The target, an IclR family transcriptional regulator domain-containing protein from Leucobacter aridicollis: MVTPIWSTGGGRALLWHRERTEILDLLAASSFIGVGGPNASRSPADVVDRLEQDRGTGYIEAVEEFEYGVVEIAAPVLVEGDAVAAVSAACHSTDTQARARLRTEVPRLAMHLGSIAGRPVVPAD

The starting binder, an antibody Fv: VH: QVQLQQSGPELVRPGVSVKISCKGSGYRFTFYQIHWVKQSHAESLEWIGVINPYNGKTNYNQKFKDKATMTVDISSSTAYLELARLTSEDSAIYYCARSLVNPPIFEYWGQGTLVTVSS VL: DIVMTQTPKFLLVSAGDKVTITCKASQSIDEELTWYQQKPGQSPKLLIYYAEDRYTGVPDRFTGSGYGTDFTFTISTVQAEDLAVYFCQQYYSDPLTFGGGTKVEIK

The two are predicted to dock like this:
Amino acid sequence: MVTPIWSTGGGRALLWHRERTEILDLLAASSFIGVGGPNASRSPADVVDRLEQDRGTGYIEAVEEFEYGVVEIAAPVLVEGDAVAAVSAACHSTDTQARARLRTEVPRLAMHLGSIAGRPVVPAD
Amino acid sequence: QVQLQQSGPELVRPGVSVKISCKGSGYRFTFYQIHWVKQSHAESLEWIGVINPYNGKTNYNQKFKDKATMTVDISSSTAYLELARLTSEDSAIYYCARSLVNPPIFEYWGQGTLVTVSS
Amino acid sequence: DIVMTQTPKFLLVSAGDKVTITCKASQSIDEELTWYQQKPGQSPKLLIYYAEDRYTGVPDRFTGSGYGTDFTFTISTVQAEDLAVYFCQQYYSDPLTFGGGTKVEIK
């Protein structure tokens, strides 16, 4: 089964660099009926509105958007402002220590990967 | 190529205000925060605050809350630092620096703007 | 405010020497600490973040370690181009605060 890009935190992170109208166009033909968990996005505008909030905090915390009882923390791997990949991790929604740890560790790893992916190869040090 | 280009040196009298600029290029300006840092001498760096260009939200070091005002102009990808009621204590090099919102690590720095307040 | 106490203030060393700089936080900052290098006439440059993670392009001779309150920055074999002022900075809580800096000079 293919998971729609909009239904996961990692998928939403891959849209990080895209304009509102681009995202609305990408999702225009998508069906939101019967997909995801109890807090799943229900329209293209809903996805974009959430992503715009995520940009303000610097990471995605998707609470039960894909599956009941699951929280996903995600962050984009940015190279020159473009999201080329995503880092995500999930934990149980009631595990407050894991959620707090992931809010730190996921953006940390995303920054590290973006730094590596964006560096040109330097022949000799 | 990510670049933070700051405005040139300022020589001013006590009591006036100065506004310095930091133009970001080579990246999406609203996806990163801009921090301001004061360097009074070679071994003195002080964080003034941070502004998020996406929503204009600021967080100031309390020490600078009555001295500094941070703003942005998204259309020109430029952040501004205004310093009010200048005294000789405000003479310093002022840097802008870019970070992610999380983590707030200063990956890129402007070249610095020298502000000299002379009596 | 979290006070970052950086020692020593000054080092005069020979090329090839090991340089050790310490930074002590007035309260736990976990691993949320950066090290910057500022060469004469230049802006600060990021070397280490999360106390131990080397930024891309930073030579292996630069290392960091620590957790909680006590942090160490090391240059294993100092080179002439390492002449600079080095700063630690915590980003655990606002306001962000810097250590007082360590000036490293080469004989």

The site on the target combines helical residues, including R55, T104, R108, M111 and S115, with a strand-and-loop stretch from L78 to D82. Numbering is sequential along each chain, and residues without a heavy-chain or light-chain label are the target's. Nothing here has been measured: all structures and binding effects are model predictions.

Q: Heavy-chain P103, in CDR-H3, rests against P107 and M111, while light-chain Y55 grazes S115. What do heavy-chain P103→S and light-chain Y55→D do?

A: The variant is predicted to bind far worse, with no reliable placement on the target. Losing proline's rigidity and nonpolar surface may matter, but either mutation could be responsible.

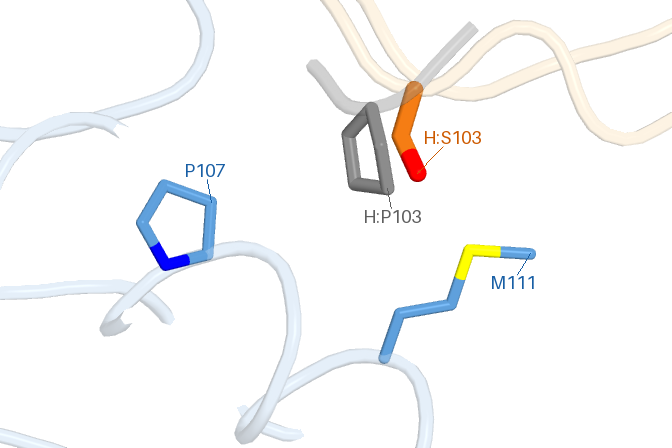
Heavy-chain P103→S beside P107 and M111, with the old side chain gray, the new one orange and target residues blue. Throughout, dashed lines are the polar contacts of just the one model drawn; a bond that most other predictions lack is treated as absent in the text.

Q: Heavy-chain F31 lies against H17 and R55. What about heavy-chain F31→H with light-chain Y55→F, at the edge of S115?

A: The pair is predicted to be harmless but no help, so the parent sequence stays. Both new rings keep the old contacts, suggesting that these similar shapes are tolerated.

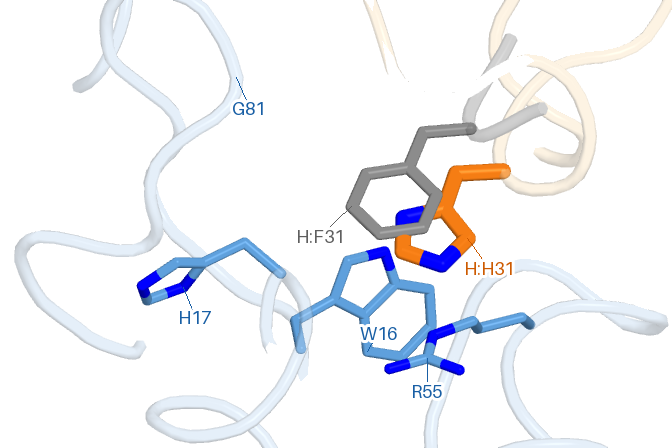
Heavy-chain F31→H with W16, H17, R55 and G81.

Q: Heavy-chain E107 touches M111, and light-chain T56 hydrogen-bonds to S115 and touches R119. How do heavy-chain E107→I and light-chain T56→E fare?

A: This is a poorer predicted binder, and its position is uncertain. Losing threonine's hydrogen bonds is one possible cause.

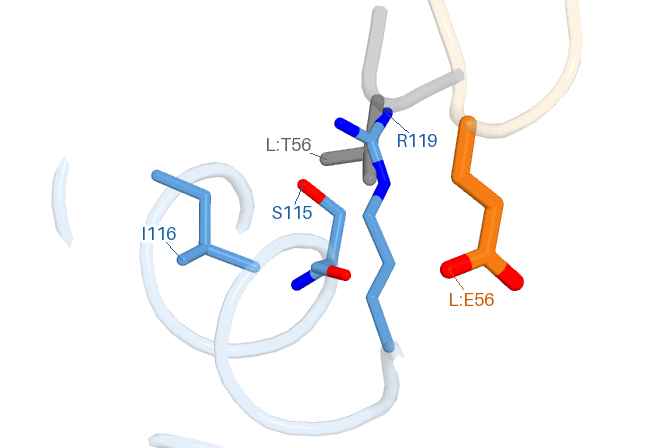
Light-chain T56→E with S115, I116 and R119.

Q: Light-chain E31 forms a salt bridge with R108 but sits near the like-charged E105. What follows from light-chain E31→D plus heavy-chain P103→G, beside P107 and M111?

A: The variant is predicted to bind worse and finds no dependable fit. Glycine may loosen the loop, or the shorter aspartate may fall short of R108.

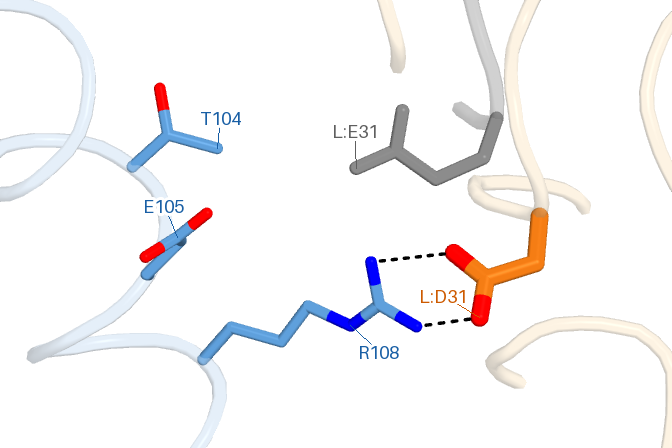
Light-chain E31→D with T104, E105 and R108.

Q: Light-chain E32, in CDR-L1, only brushes T104. What does E32→R do there?

A: It is predicted to be helpful, and the variant becomes the parent sequence. Arginine hydrogen-bonds to T104, plausibly thanks to its longer reach, and CDR-H1 gains contacts with E80 and G81. The gain comes despite lost contacts, including the light-chain E31 salt bridge and the light-chain T56 bond to the S115 backbone.

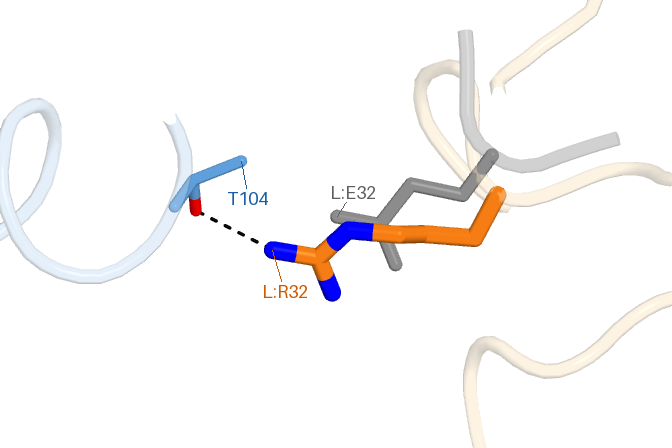
Light-chain E32→R beside T104.

Q: Heavy-chain V101 sits against T57 and G58, and heavy-chain P103 against M111. What happens with V101→K and P103→I?

A: Together they are predicted to be very harmful, leaving no trustworthy pose. Lysine may be too long and charged for this spot, or the loop may need its proline.

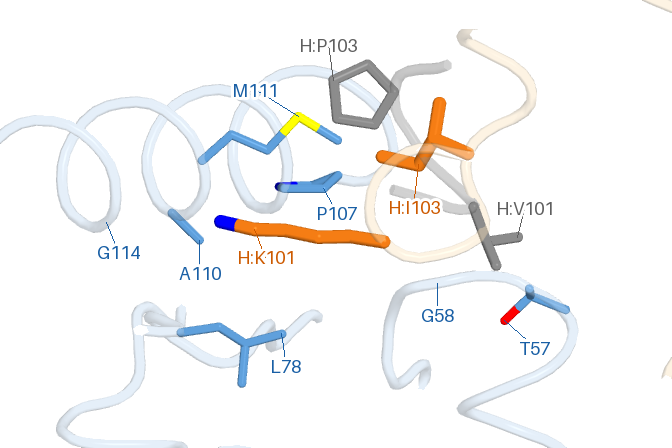
Heavy-chain V101→K and P103→I, with target residues including T57, G58, P107 and M111.

Q: Heavy-chain N102 touches G58, and light-chain T56 touches S115 and R119. What of heavy-chain N102→A with light-chain T56→D?

A: Predicted binding is about the same, and neither mutation is kept. Alanine still meets G58, aspartate pairs with R119, and heavy-chain P103 regains P107. The new salt bridge may just offset the lost S115 contact.

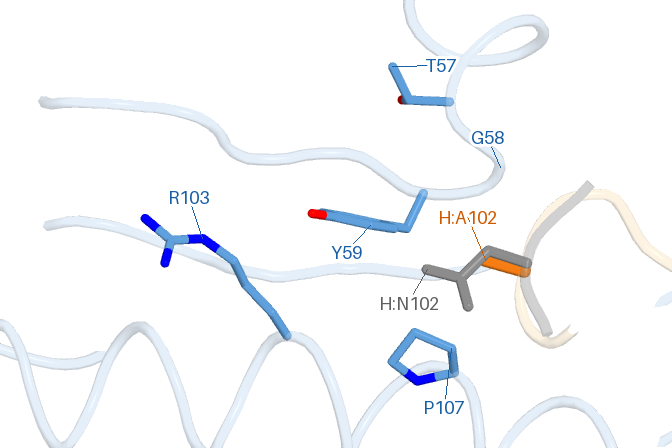
Heavy-chain N102→A with T57, G58, Y59, R103 and P107.

Q: Heavy-chain Y54, in CDR-H2, now skims E52 and R55, while light-chain E52 skims R108. What do heavy-chain Y54→R and light-chain E52→V bring?

A: The variant is a far better predicted binder and becomes the parent sequence. Arginine forms salt bridges with E19 and E52, despite lying against the positive R55, and heavy-chain Y32 gains L78 and E80. Valine remains peripheral. Charge pairing is a likely contributor, though neither mutation is tested alone.

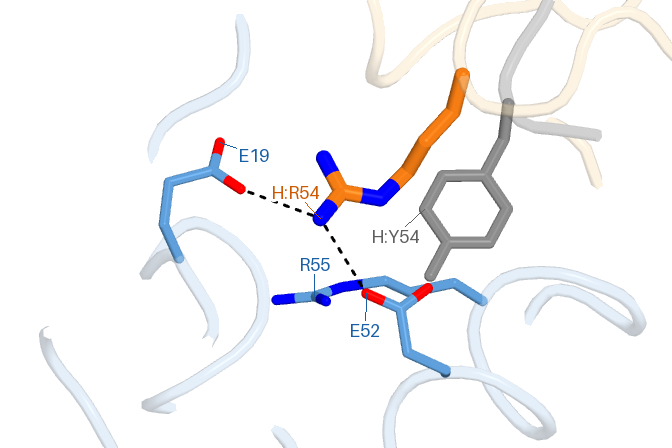
Heavy-chain Y54→R with E19, E52 and R55.

Q: Heavy-chain R28 has a backbone hydrogen bond with E80, a contact with G81 and a salt bridge with D82. How does R28→Y compare?

A: It is predicted to bind far worse. Tyrosine touches G81 and D82, but the salt bridge and backbone bond disappear, as does the heavy-chain Y32 contact with E80. Arginine's charge probably anchors CDR-H1 to this acidic turn.

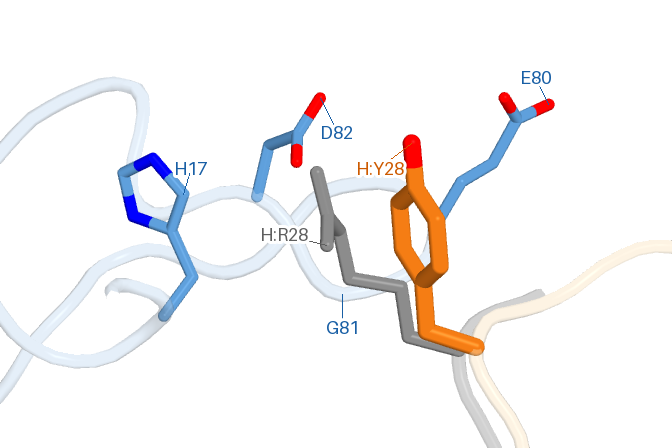
Heavy-chain R28→Y with H17, E80, G81 and D82.

Q: Heavy-chain L100 leans on M111. What does L100→H change?

A: The mutation is predicted to be neutral and is not carried forward. Histidine keeps M111 and adds L78, but its polarity may cancel the benefit between two nonpolar residues.

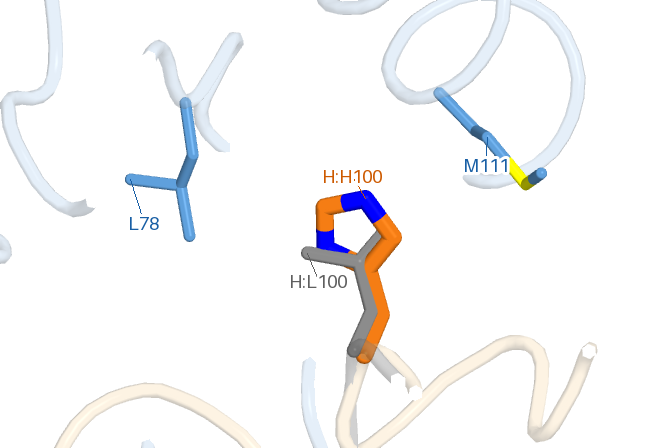
Heavy-chain L100→H with L78 and M111.

Q: Light-chain Y50, in CDR-L2, lies against T104 and R108. What is the effect of Y50→L?

A: The result is a far poorer predicted binder that cannot be placed with confidence. A flat aromatic ring suits arginine's charged face, and leucine probably cannot substitute.

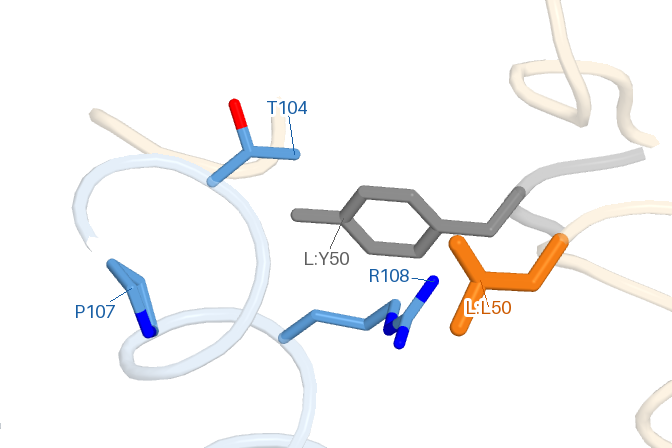
Light-chain Y50→L with T104, P107 and R108.

Q: Heavy-chain F31 now touches W16, H17 and R55, while heavy-chain Q33 has no lasting target contact. What about F31→I with Q33→L?

A: This variant is predicted to bind better and takes over as the parent sequence. Isoleucine keeps H17 and trades W16 and R55 for L78 and G81, which may suit its branched nonpolar shape. Leucine makes no steady contact, but an indirect contribution remains possible.

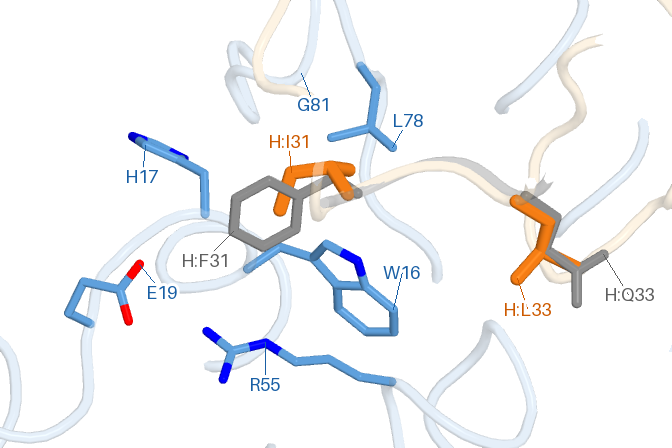
Heavy-chain F31→I and Q33→L, with target residues including H17, L78 and G81.

Q: Heavy-chain P103 contacts M111, and light-chain T56 contacts S115. How do heavy-chain P103→W and light-chain T56→E perform?

A: The combination is predicted to be very harmful. Tryptophan leaves M111 for G58, Y59 and P107, and glutamate pairs with R119. Heavy-chain N102 loses G58 and P107, and heavy-chain I31 loses L78. Every variant replacing this proline fares worse, hinting that it shapes the loop, though each carries a second mutation.

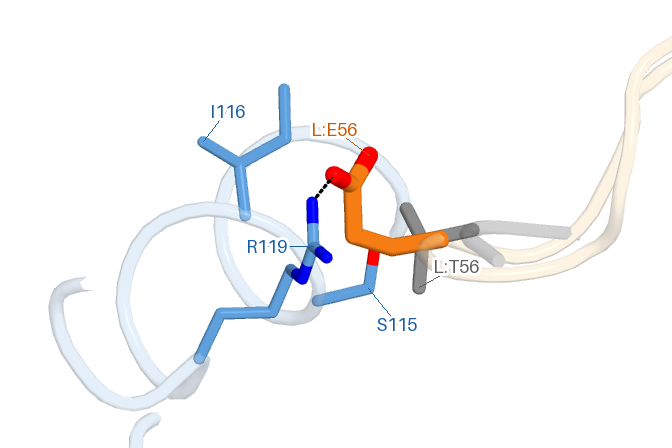
Light-chain T56→E with S115, I116 and R119.

Q: Heavy-chain Y27 rests on E80, and heavy-chain I105 on M111. What comes of Y27→D with I105→L?

A: The variant is predicted to bind far worse. Leucine retains M111, but aspartate scarcely reaches E80, heavy-chain R28 loses its backbone bond, and light-chain R32 loses some contact with T104. Repulsion between aspartate and E80 is plausible, though leucine may share the blame.

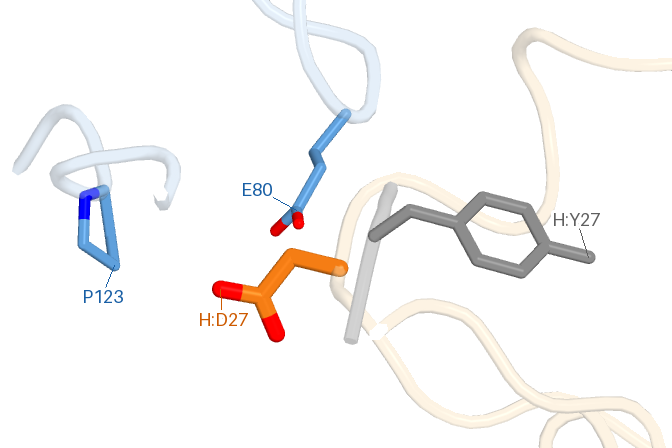
Heavy-chain Y27→D with E80 and P123.

The best design, predicted to bind far better than the start, carries heavy-chain F31→I, Q33→L and Y54→R with light-chain E32→R and E52→V: VH: QVQLQQSGPELVRPGVSVKISCKGSGYRFTIYLIHWVKQSHAESLEWIGVINPRNGKTNYNQKFKDKATMTVDISSSTAYLELARLTSEDSAIYYCARSLVNPPIFEYWGQGTLVTVSS VL: DIVMTQTPKFLLVSAGDKVTITCKASQSIDERLTWYQQKPGQSPKLLIYYAVDRYTGVPDRFTGSGYGTDFTFTISTVQAEDLAVYFCQQYYSDPLTFGGGTKVEIK

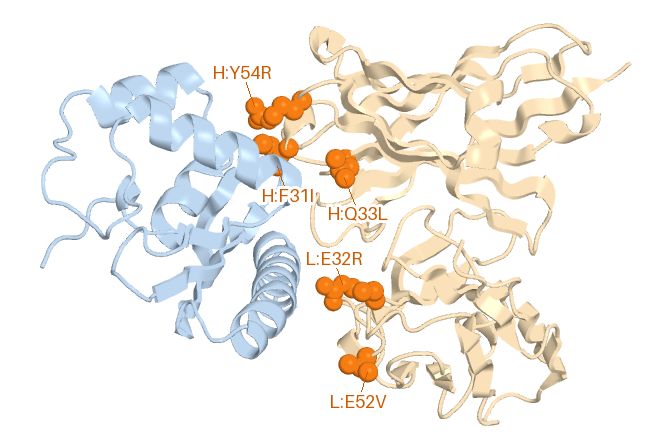
The final complex, with the target pale blue, the binder pale orange and mutated side chains as orange spheres.

At the L78–D82 turn, the predictions favor heavy-chain R28 paired with D82, flanked by aromatic Y27 and Y32 and nonpolar I31. Around M111 and G58, they favor keeping the largely nonpolar CDR-H3, including heavy-chain V101 and P103. The T104–R108 face suits light-chain R32 as a hydrogen-bond donor, Y50 as an aromatic partner and D53 as a counter-charge. Heavy-chain R54 is favored less certainly, since it arrives with another mutation and its salt bridges are absent from the final model.

The predictions argue against losing the heavy-chain R28 charge or the light-chain Y50 ring and, more tentatively, against replacing heavy-chain P103 or placing an acid beside E80. Variants with an acid at light-chain position 56 show no predicted gain, even when it pairs with R119.